# Mutating a minibinder against a Flammeovirga phosphatase

Target, a phosphatase from Flammeovirga: MKKINIPPQIKGLIFDMDGTIADTMPTHYLAWKVVFDELGYNFTEKEFYELAGVTTVEILEKIASENGFSVDAHLYADKKENEYLKLVSKGDVKPIDPILDVAKEYFGKLPMAIGTGGNDELIEHTLTGIGAFHMFDVKVGYDQVENGKPNPETFLQCAIRMGVEPQYCMVFEDGAPGIEAARRAGMRVIDIREYI

Starting minibinder: MELSKKELKERIYKKFNKKQEKKYPGVIFLTPEDFDNFEKKHGIDPTTPEGFKKLLIAKGLEEEAEQFNIDDLLEEDEE

A model of the two together, with the target as the first chain:
Amino acid sequence: MKKINIPPQIKGLIFDMDGTIADTMPTHYLAWKVVFDELGYNFTEKEFYELAGVTTVEILEKIASENGFSVDAHLYADKKENEYLKLVSKGDVKPIDPILDVAKEYFGKLPMAIGTGGNDELIEHTLTGIGAFHMFDVKVGYDQVENGKPNPETFLQCAIRMGVEPQYCMVFEDGAPGIEAARRAGMRVIDIREYI
Amino acid sequence: MELSKKELKERIYKKFNKKQEKKYPGVIFLTPEDFDNFEKKHGIDPTTPEGFKKLLIAKGLEEEAEQFNIDDLLEEDEE
């Protein structure tokens, strides 16, 4: 397994949540499976991953249209989101171990932050579910910013709250909008997909 | 063919990042935005040897600023 080396100039670590420190995609699929089972449709894992980037409402509308049934897409989008939150709150979410291991290594040694598009409820339940909530004094998500990724605001707020200048921050990310946000913030960024 | 300033910046930051890759795989050290922001803020052309050194210092890369020469990066065409 490839080791993640932190450049020695780094004085603060910033972690994205979904797809970086927490493997939330399987949990999203489980939530969809519950919803589509209620609708009588066998929603496969292959279909789920092929729909990456499609909104909850759009997935419901697309599947219903293609398979000849009607759905109240907004109602069932709400049901899916509620089921997802229920699964996460019960700890049905797994860490991404190479990234969690970095956080464990530096806990108590460097300031560390979460910088996510998720809201406060998702941050609490997801980090608790992977056993990492206590490790991050700084948590910046949807509820703390006006502008989401690729705007640098999320990561700049992390830096401010950690008390670390952006050039000494390192961002762990797995997605293009977040990588761009880190670049715009003037921070070092690692695409963690190289390690997983 | 004439290299635009954009093309020159892309060659420099890509070659610099590539030299870091062995020790820091997947880590992005420099971006084209770094060059533009530095030049706007300081009025210094970061595609010159002295300007690039100052850019690296501003990015917290002081040790690399002593070790890297922009002319050497641009001369490594065939590896």

All structures and binding effects described here were predicted by computation, not measured.

## Design 1: F29M, L61E and E64K

In the starting binder, the first incumbent, loop residue F29 rested against target P7 and R188. L61 also leaned on that arginine, and E64 in helix 4 hydrogen-bonded to target Q9. The predicted binding outcome for F29M, L61E and E64K was a large loss. No reliable bound arrangement emerged. Removing an aromatic ring and charging a hydrophobic position may have disrupted the packing around target R188.

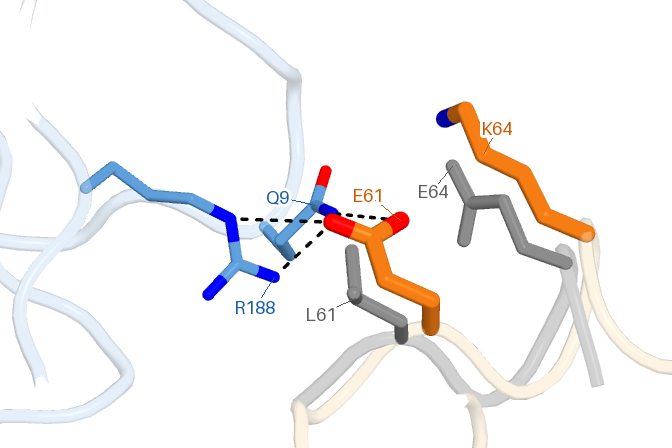
L61E and E64K beside target Q9 and R188, with old side chains gray, new ones orange and target residues blue. In every panel, a dashed line is a polar contact in that particular model; the description keeps to bonds found in a majority of the models.

## Design 2: V27L, E33Q and G60I

Binder loop residue V27 lay against target R188 and I190, E33 in helix 2 sat near the like-charged target E180, and loop residue G60 grazed the surface. Following V27L, E33Q and G60I, the binder was predicted to bind far more weakly. It could not be placed with confidence, perhaps because extra bulk in the two loops outweighed any relief of charge repulsion.

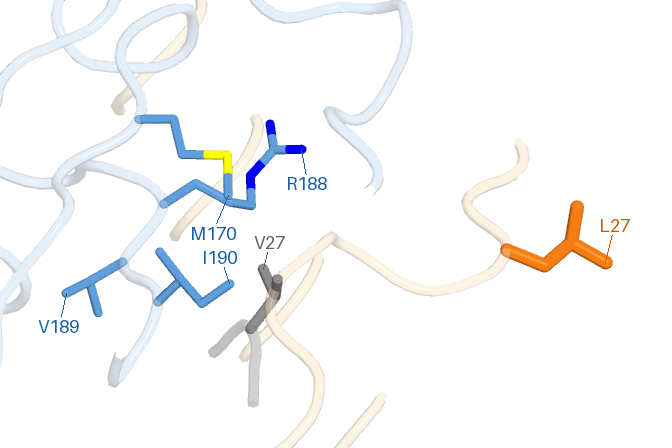
V27L, overlaid on the earlier pose, with target M170, R188, V189 and I190.

## Design 3: T31S, A58D and K59R

Binder loop residue T31 contacted target R183. In helix 3, A58 brushed target Q167, while K59 hydrogen-bonded to the backbone of target G186 and, through its own backbone, to target R188. The prediction flagged T31S, A58D and K59R as probably much tighter than the incumbent, and all three were carried forward.

S31 and D58 made the same contacts as their predecessors. R59 kept the bond to target G186 and now also packed against that residue, although the bond to target R188 was absent. Arginine's broad tip may have covered the surface better, but its contribution was not isolated.

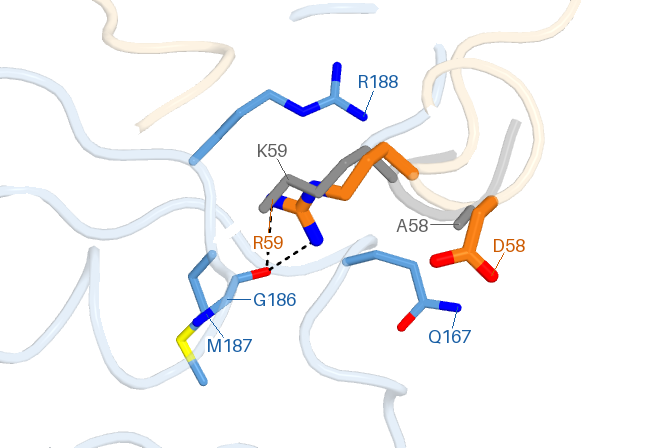
K59R and A58D with target Q167, G186, M187 and R188.

## Design 4: I12L, N37I and H42T

Binder I12 in helix 1 and N37 and H42 in helix 2 had no lasting target contacts. The I12L, N37I and H42T variant was a stronger predicted binder and became the incumbent.

Only I37 reached the target, skimming its R184, A185 and G186. Elsewhere, binder E33 gained packing against target R183 and R184, and the D58 backbone bonded to target Y168. R59 lost its packing on target G186, and E64 its bond to target Q9. The benefit may have been indirect, through a small shift in how the helices sat.

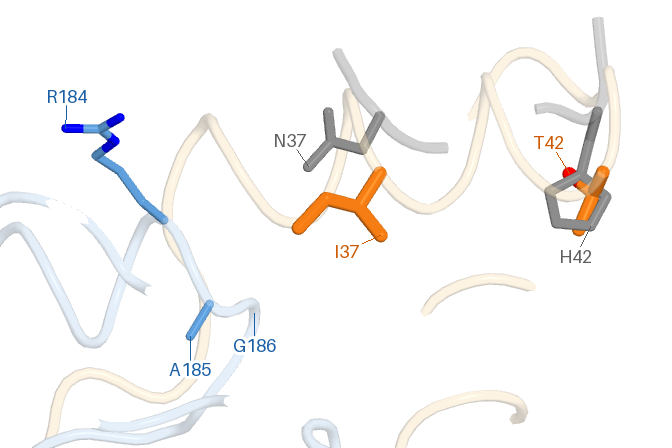
N37I and H42T with target R184, A185 and G186.

## Design 5: P25T, G26P and F29S

Binder P25 packed against and hydrogen-bonded to target Y195, G26 shared a backbone hydrogen bond with target D191, and F29 covered target P7 and R188. Together, P25T, G26P and F29S severely compromised predicted affinity. No dependable pose remained. Proline lacks an amide hydrogen and restricts the backbone, while serine offers little packing surface, so the loop may have lost both its shape and its grip.

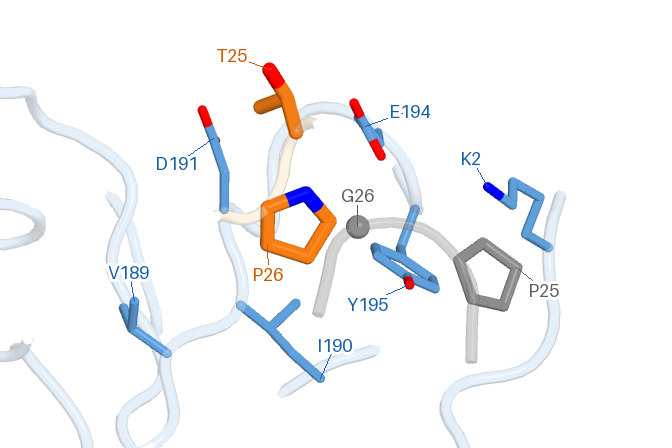
G26P and P25T with target K2, V189, I190, D191, E194 and Y195.

## Design 6: K23G, D58M and R59Q

The backbones of binder K23, in helix 1, and D58 bonded to target N5 and Y168, respectively. R59 packed against target Q167 and bonded to target G186 and R188. Upon K23G, D58M and R59Q, the complex was predicted to form much less readily.

G23 kept its backbone bond, but M58 only brushed target Q167, and Q59 bonded only to target R188. The lost contacts around helix 3 probably outweighed the gains elsewhere, including a salt bridge from binder D34 to target R188.

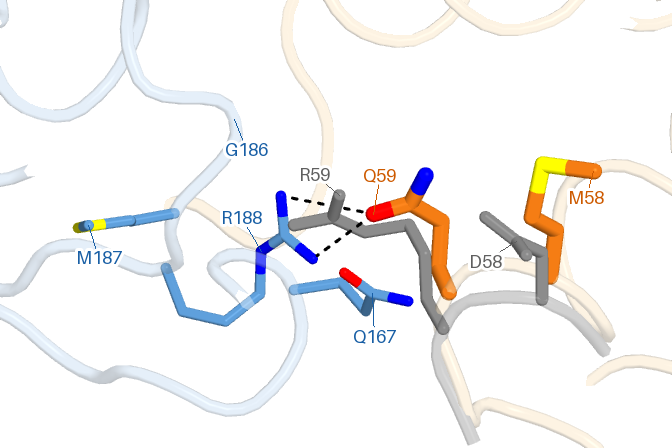
R59Q and D58M with target Q167, G186, M187 and R188.

## Design 7: I28L, E33R and D34L

Binder loop residue I28 packed against target V189 and paired with its backbone. E33 formed a salt bridge with target R183, which D34 touched lightly. Against the incumbent, the computed binding outcome for I28L, E33R and D34L was a heavy loss. The model found no convincing complex. Removing two acids and adding a positive charge beside target R183 and R184 plausibly turned attraction into repulsion.

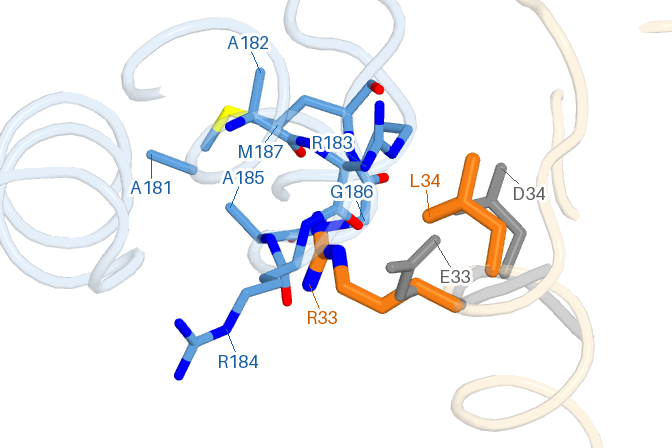
E33R and D34L, overlaid on the earlier pose, with target A181 through M187.

## Design 8: I37D, D58S and R59K

Binder I37 skimmed target R184 through G186, D58 bonded to target Y168, and R59 engaged target Q167, G186 and R188. Following I37D, D58S and R59K, the binder was expected to bind more weakly.

Binder D37 and D34 both gained salt bridges to target R183. However, S58 lacked the bond to target Y168, K59 kept only its backbone bond to target R188, and F29 lost its packing on target P7. Exposed salt bridges compete with water and apparently could not make up the difference.

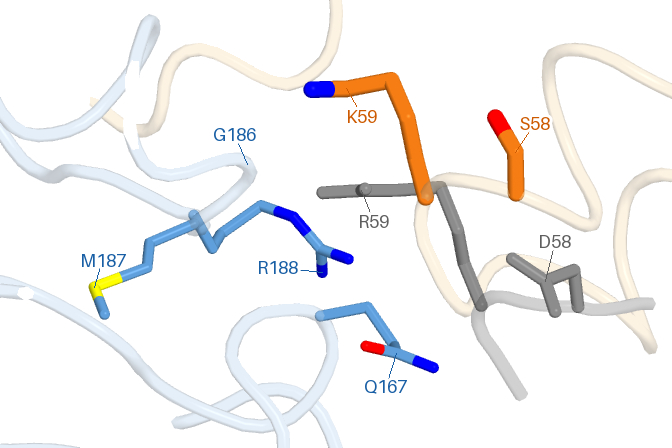
R59K and D58S with target Q167, G186, M187 and R188.

## Design 9: D34T and D77E

Binder D34 in helix 2 lightly touched target R183, G186 and M187, while D77, near the C-terminus, had no persistent contact. The prediction marked D34T and D77E as probably tighter than the incumbent, and both were carried forward. Neither new residue contacted the target steadily, so the contacts did not explain the gain.

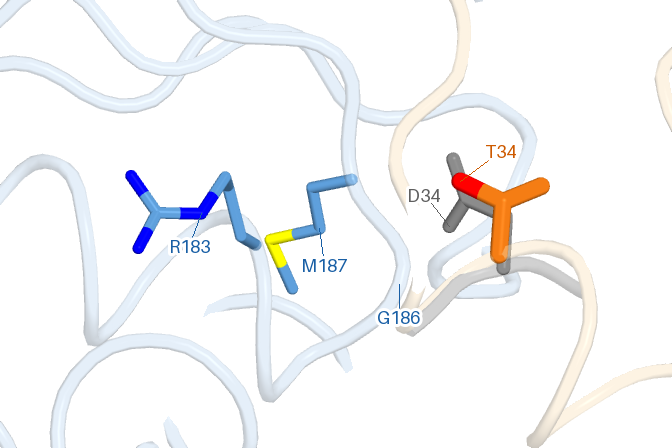
D34T with target R183, G186 and M187.

## Design 10: F29Y, E33Q and R59Y

Binder F29 lay on target P7 and R188, E33 paired with target R183, and R59 spanned target Q167, G186 and R188. The F29Y, E33Q and R59Y variant was a weaker predicted binder than the incumbent.

Both tyrosines preserved the earlier packing and bonds. Q33 kept its packing but traded the salt bridge for a hydrogen bond to target E180, and binder K23 lost its bond to target N5. The missing charge pair was one plausible cause.

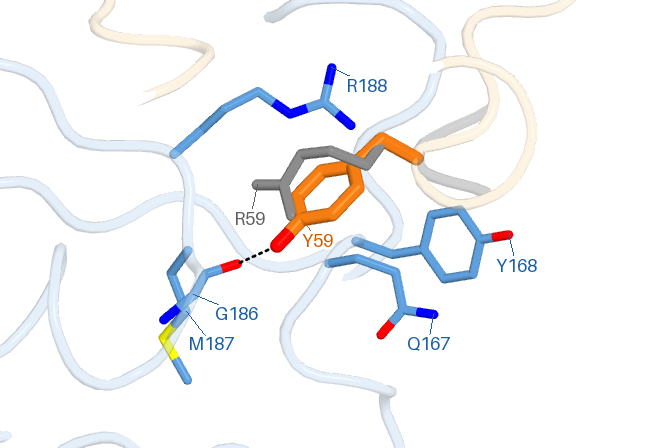
R59Y with target Q167, Y168, G186, M187 and R188.

## Design 11: Y24E and G60I

Binder loop residue Y24 rested on target N5 and P7, and G60 grazed target Q9 and Y168. The Y24E and G60I mutations sharply reduced modelled affinity. The binder had no well-defined position. Glutamate probably could not replace an aromatic ring against proline, and isoleucine may have crowded or strained its loop, as suspected in design 2.

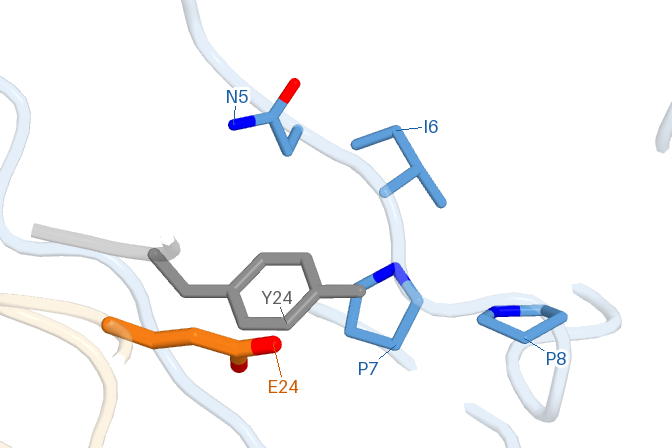
Y24E with target N5, I6, P7 and P8.

## Design 12: I28Y, I37K and R59Y

Binder I28 held target V189, I37 skimmed target R183 through G186, and R59 contacted target Q167, G186 and R188. Upon I28Y, I37K and R59Y, the complex was expected to form far less readily.

Y28 added packing on target I179, K37 bonded to the backbone of target R184, and Y59 added packing on target G186. Yet binder E33 lost its salt bridge and packing with target R183, and D58 lost its bond to target Y168. The bulkier residues may have won local contacts by displacing more valuable ones.

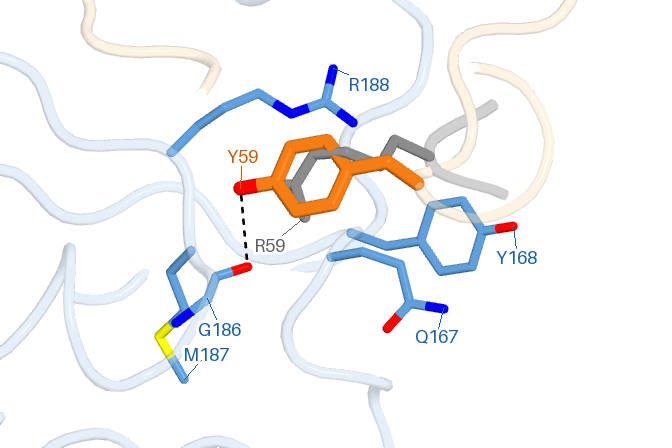
R59Y beside target Q167, Y168, G186, M187 and R188.

## Design 13: E2K, F68Y and E75K

Binder E2 and F68, in loops, and E75, in helix 5, made no sustained target contact. The predicted binding outcome for E2K, F68Y and E75K was a wash, and the incumbent stayed. The new residues also remained off the interface, which probably explained why even two charge reversals mattered little.

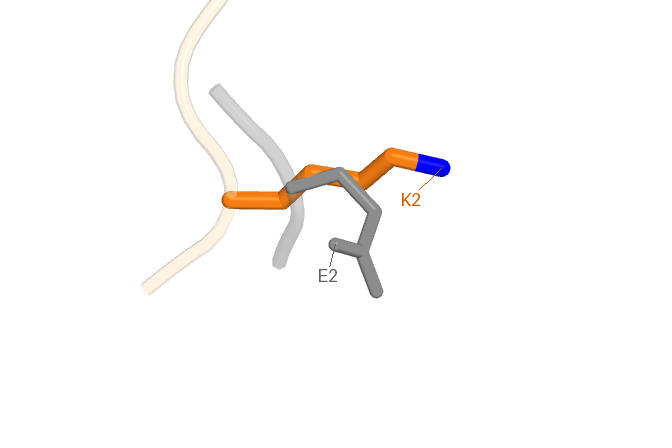
Binder E2K, with no target residue near enough to draw.

## Design 14: G26V, S31Q and G60T

Binder G26 lay lightly along target V189 through D191, S31 packed against target R183, and G60 grazed target Q9 and Y168. Following G26V, S31Q and G60T, the binder was predicted to bind much more weakly. No trustworthy pose was found. Branched side chains may not have fitted the space or backbone angles available to the glycines, though Q31 could also have contributed.

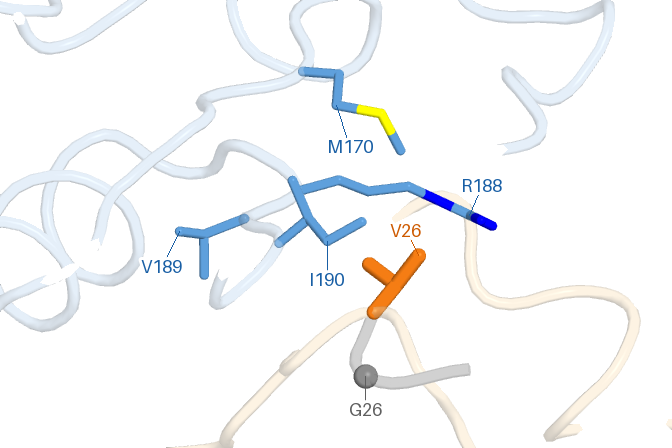
G26V with target M170, R188, V189 and I190.

## Design 15: I28F, D58Y and E64Y

Binder I28 paired with target V189, D58 bonded to target Y168, and E64 just reached target Q9. The prediction flagged I28F, D58Y and E64Y as probably far looser than the incumbent.

F28 kept the pairing and added packing on target I179. Y58 leaned on target Q167 without the bond to target Y168, and Y64 added nothing. As in design 12, extra aromatic packing may have come at the expense of the overall fit.

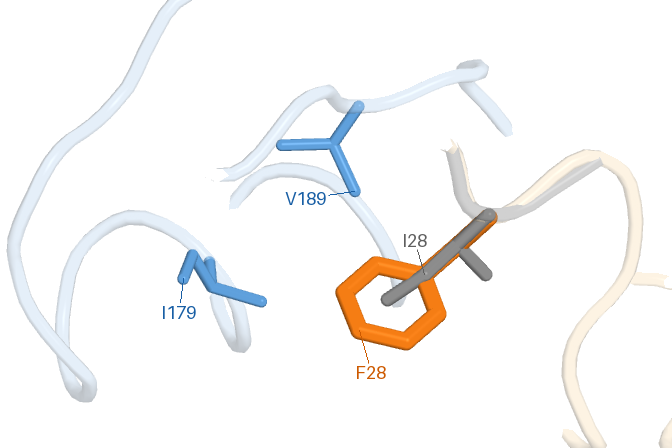
I28F with target I179 and V189.

## The final design

Design 9 was the best overall and was predicted to bind far better than the start. It carried I12L, T31S, D34T, N37I, H42T, A58D, K59R and D77E.

Final sequence: MELSKKELKERLYKKFNKKQEKKYPGVIFLSPETFDIFEKKTGIDPTTPEGFKKLLIDRGLEEEAEQFNIDDLLEEEEE

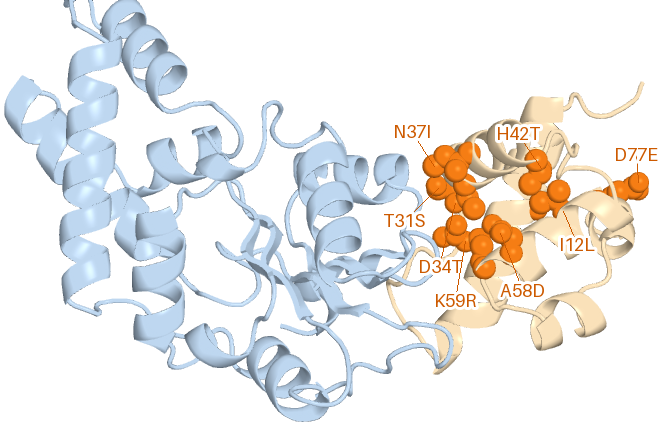
The final complex, with the target pale blue, the binder pale orange and side chains that differ from the start as orange spheres.

## What this target wants from a binder

Because mutations came in groups, preferences at single positions remained inferences. The predictions favored a closely fitting, largely hydrophobic binder loop: aromatic Y24 and F29 against target P7, P25 against target Y195, and compact V27 against target M170 and I190. They also favored aliphatic I28 paired with target V189.

Around that loop, they favored small S31 and acidic E33 at target R183. In helix 3, they preferred D58, with its backbone bonded to target Y168, and R59, spanning target Q167, G186 and R188 despite the nearby like charge.

The predictions disfavored designs that replaced binder G26 or G60, put an aromatic ring at position 28, removed one at 24 or 29, or gave up E33, D58 or R59. New contacts did not pay when these established ones were sacrificed to make them.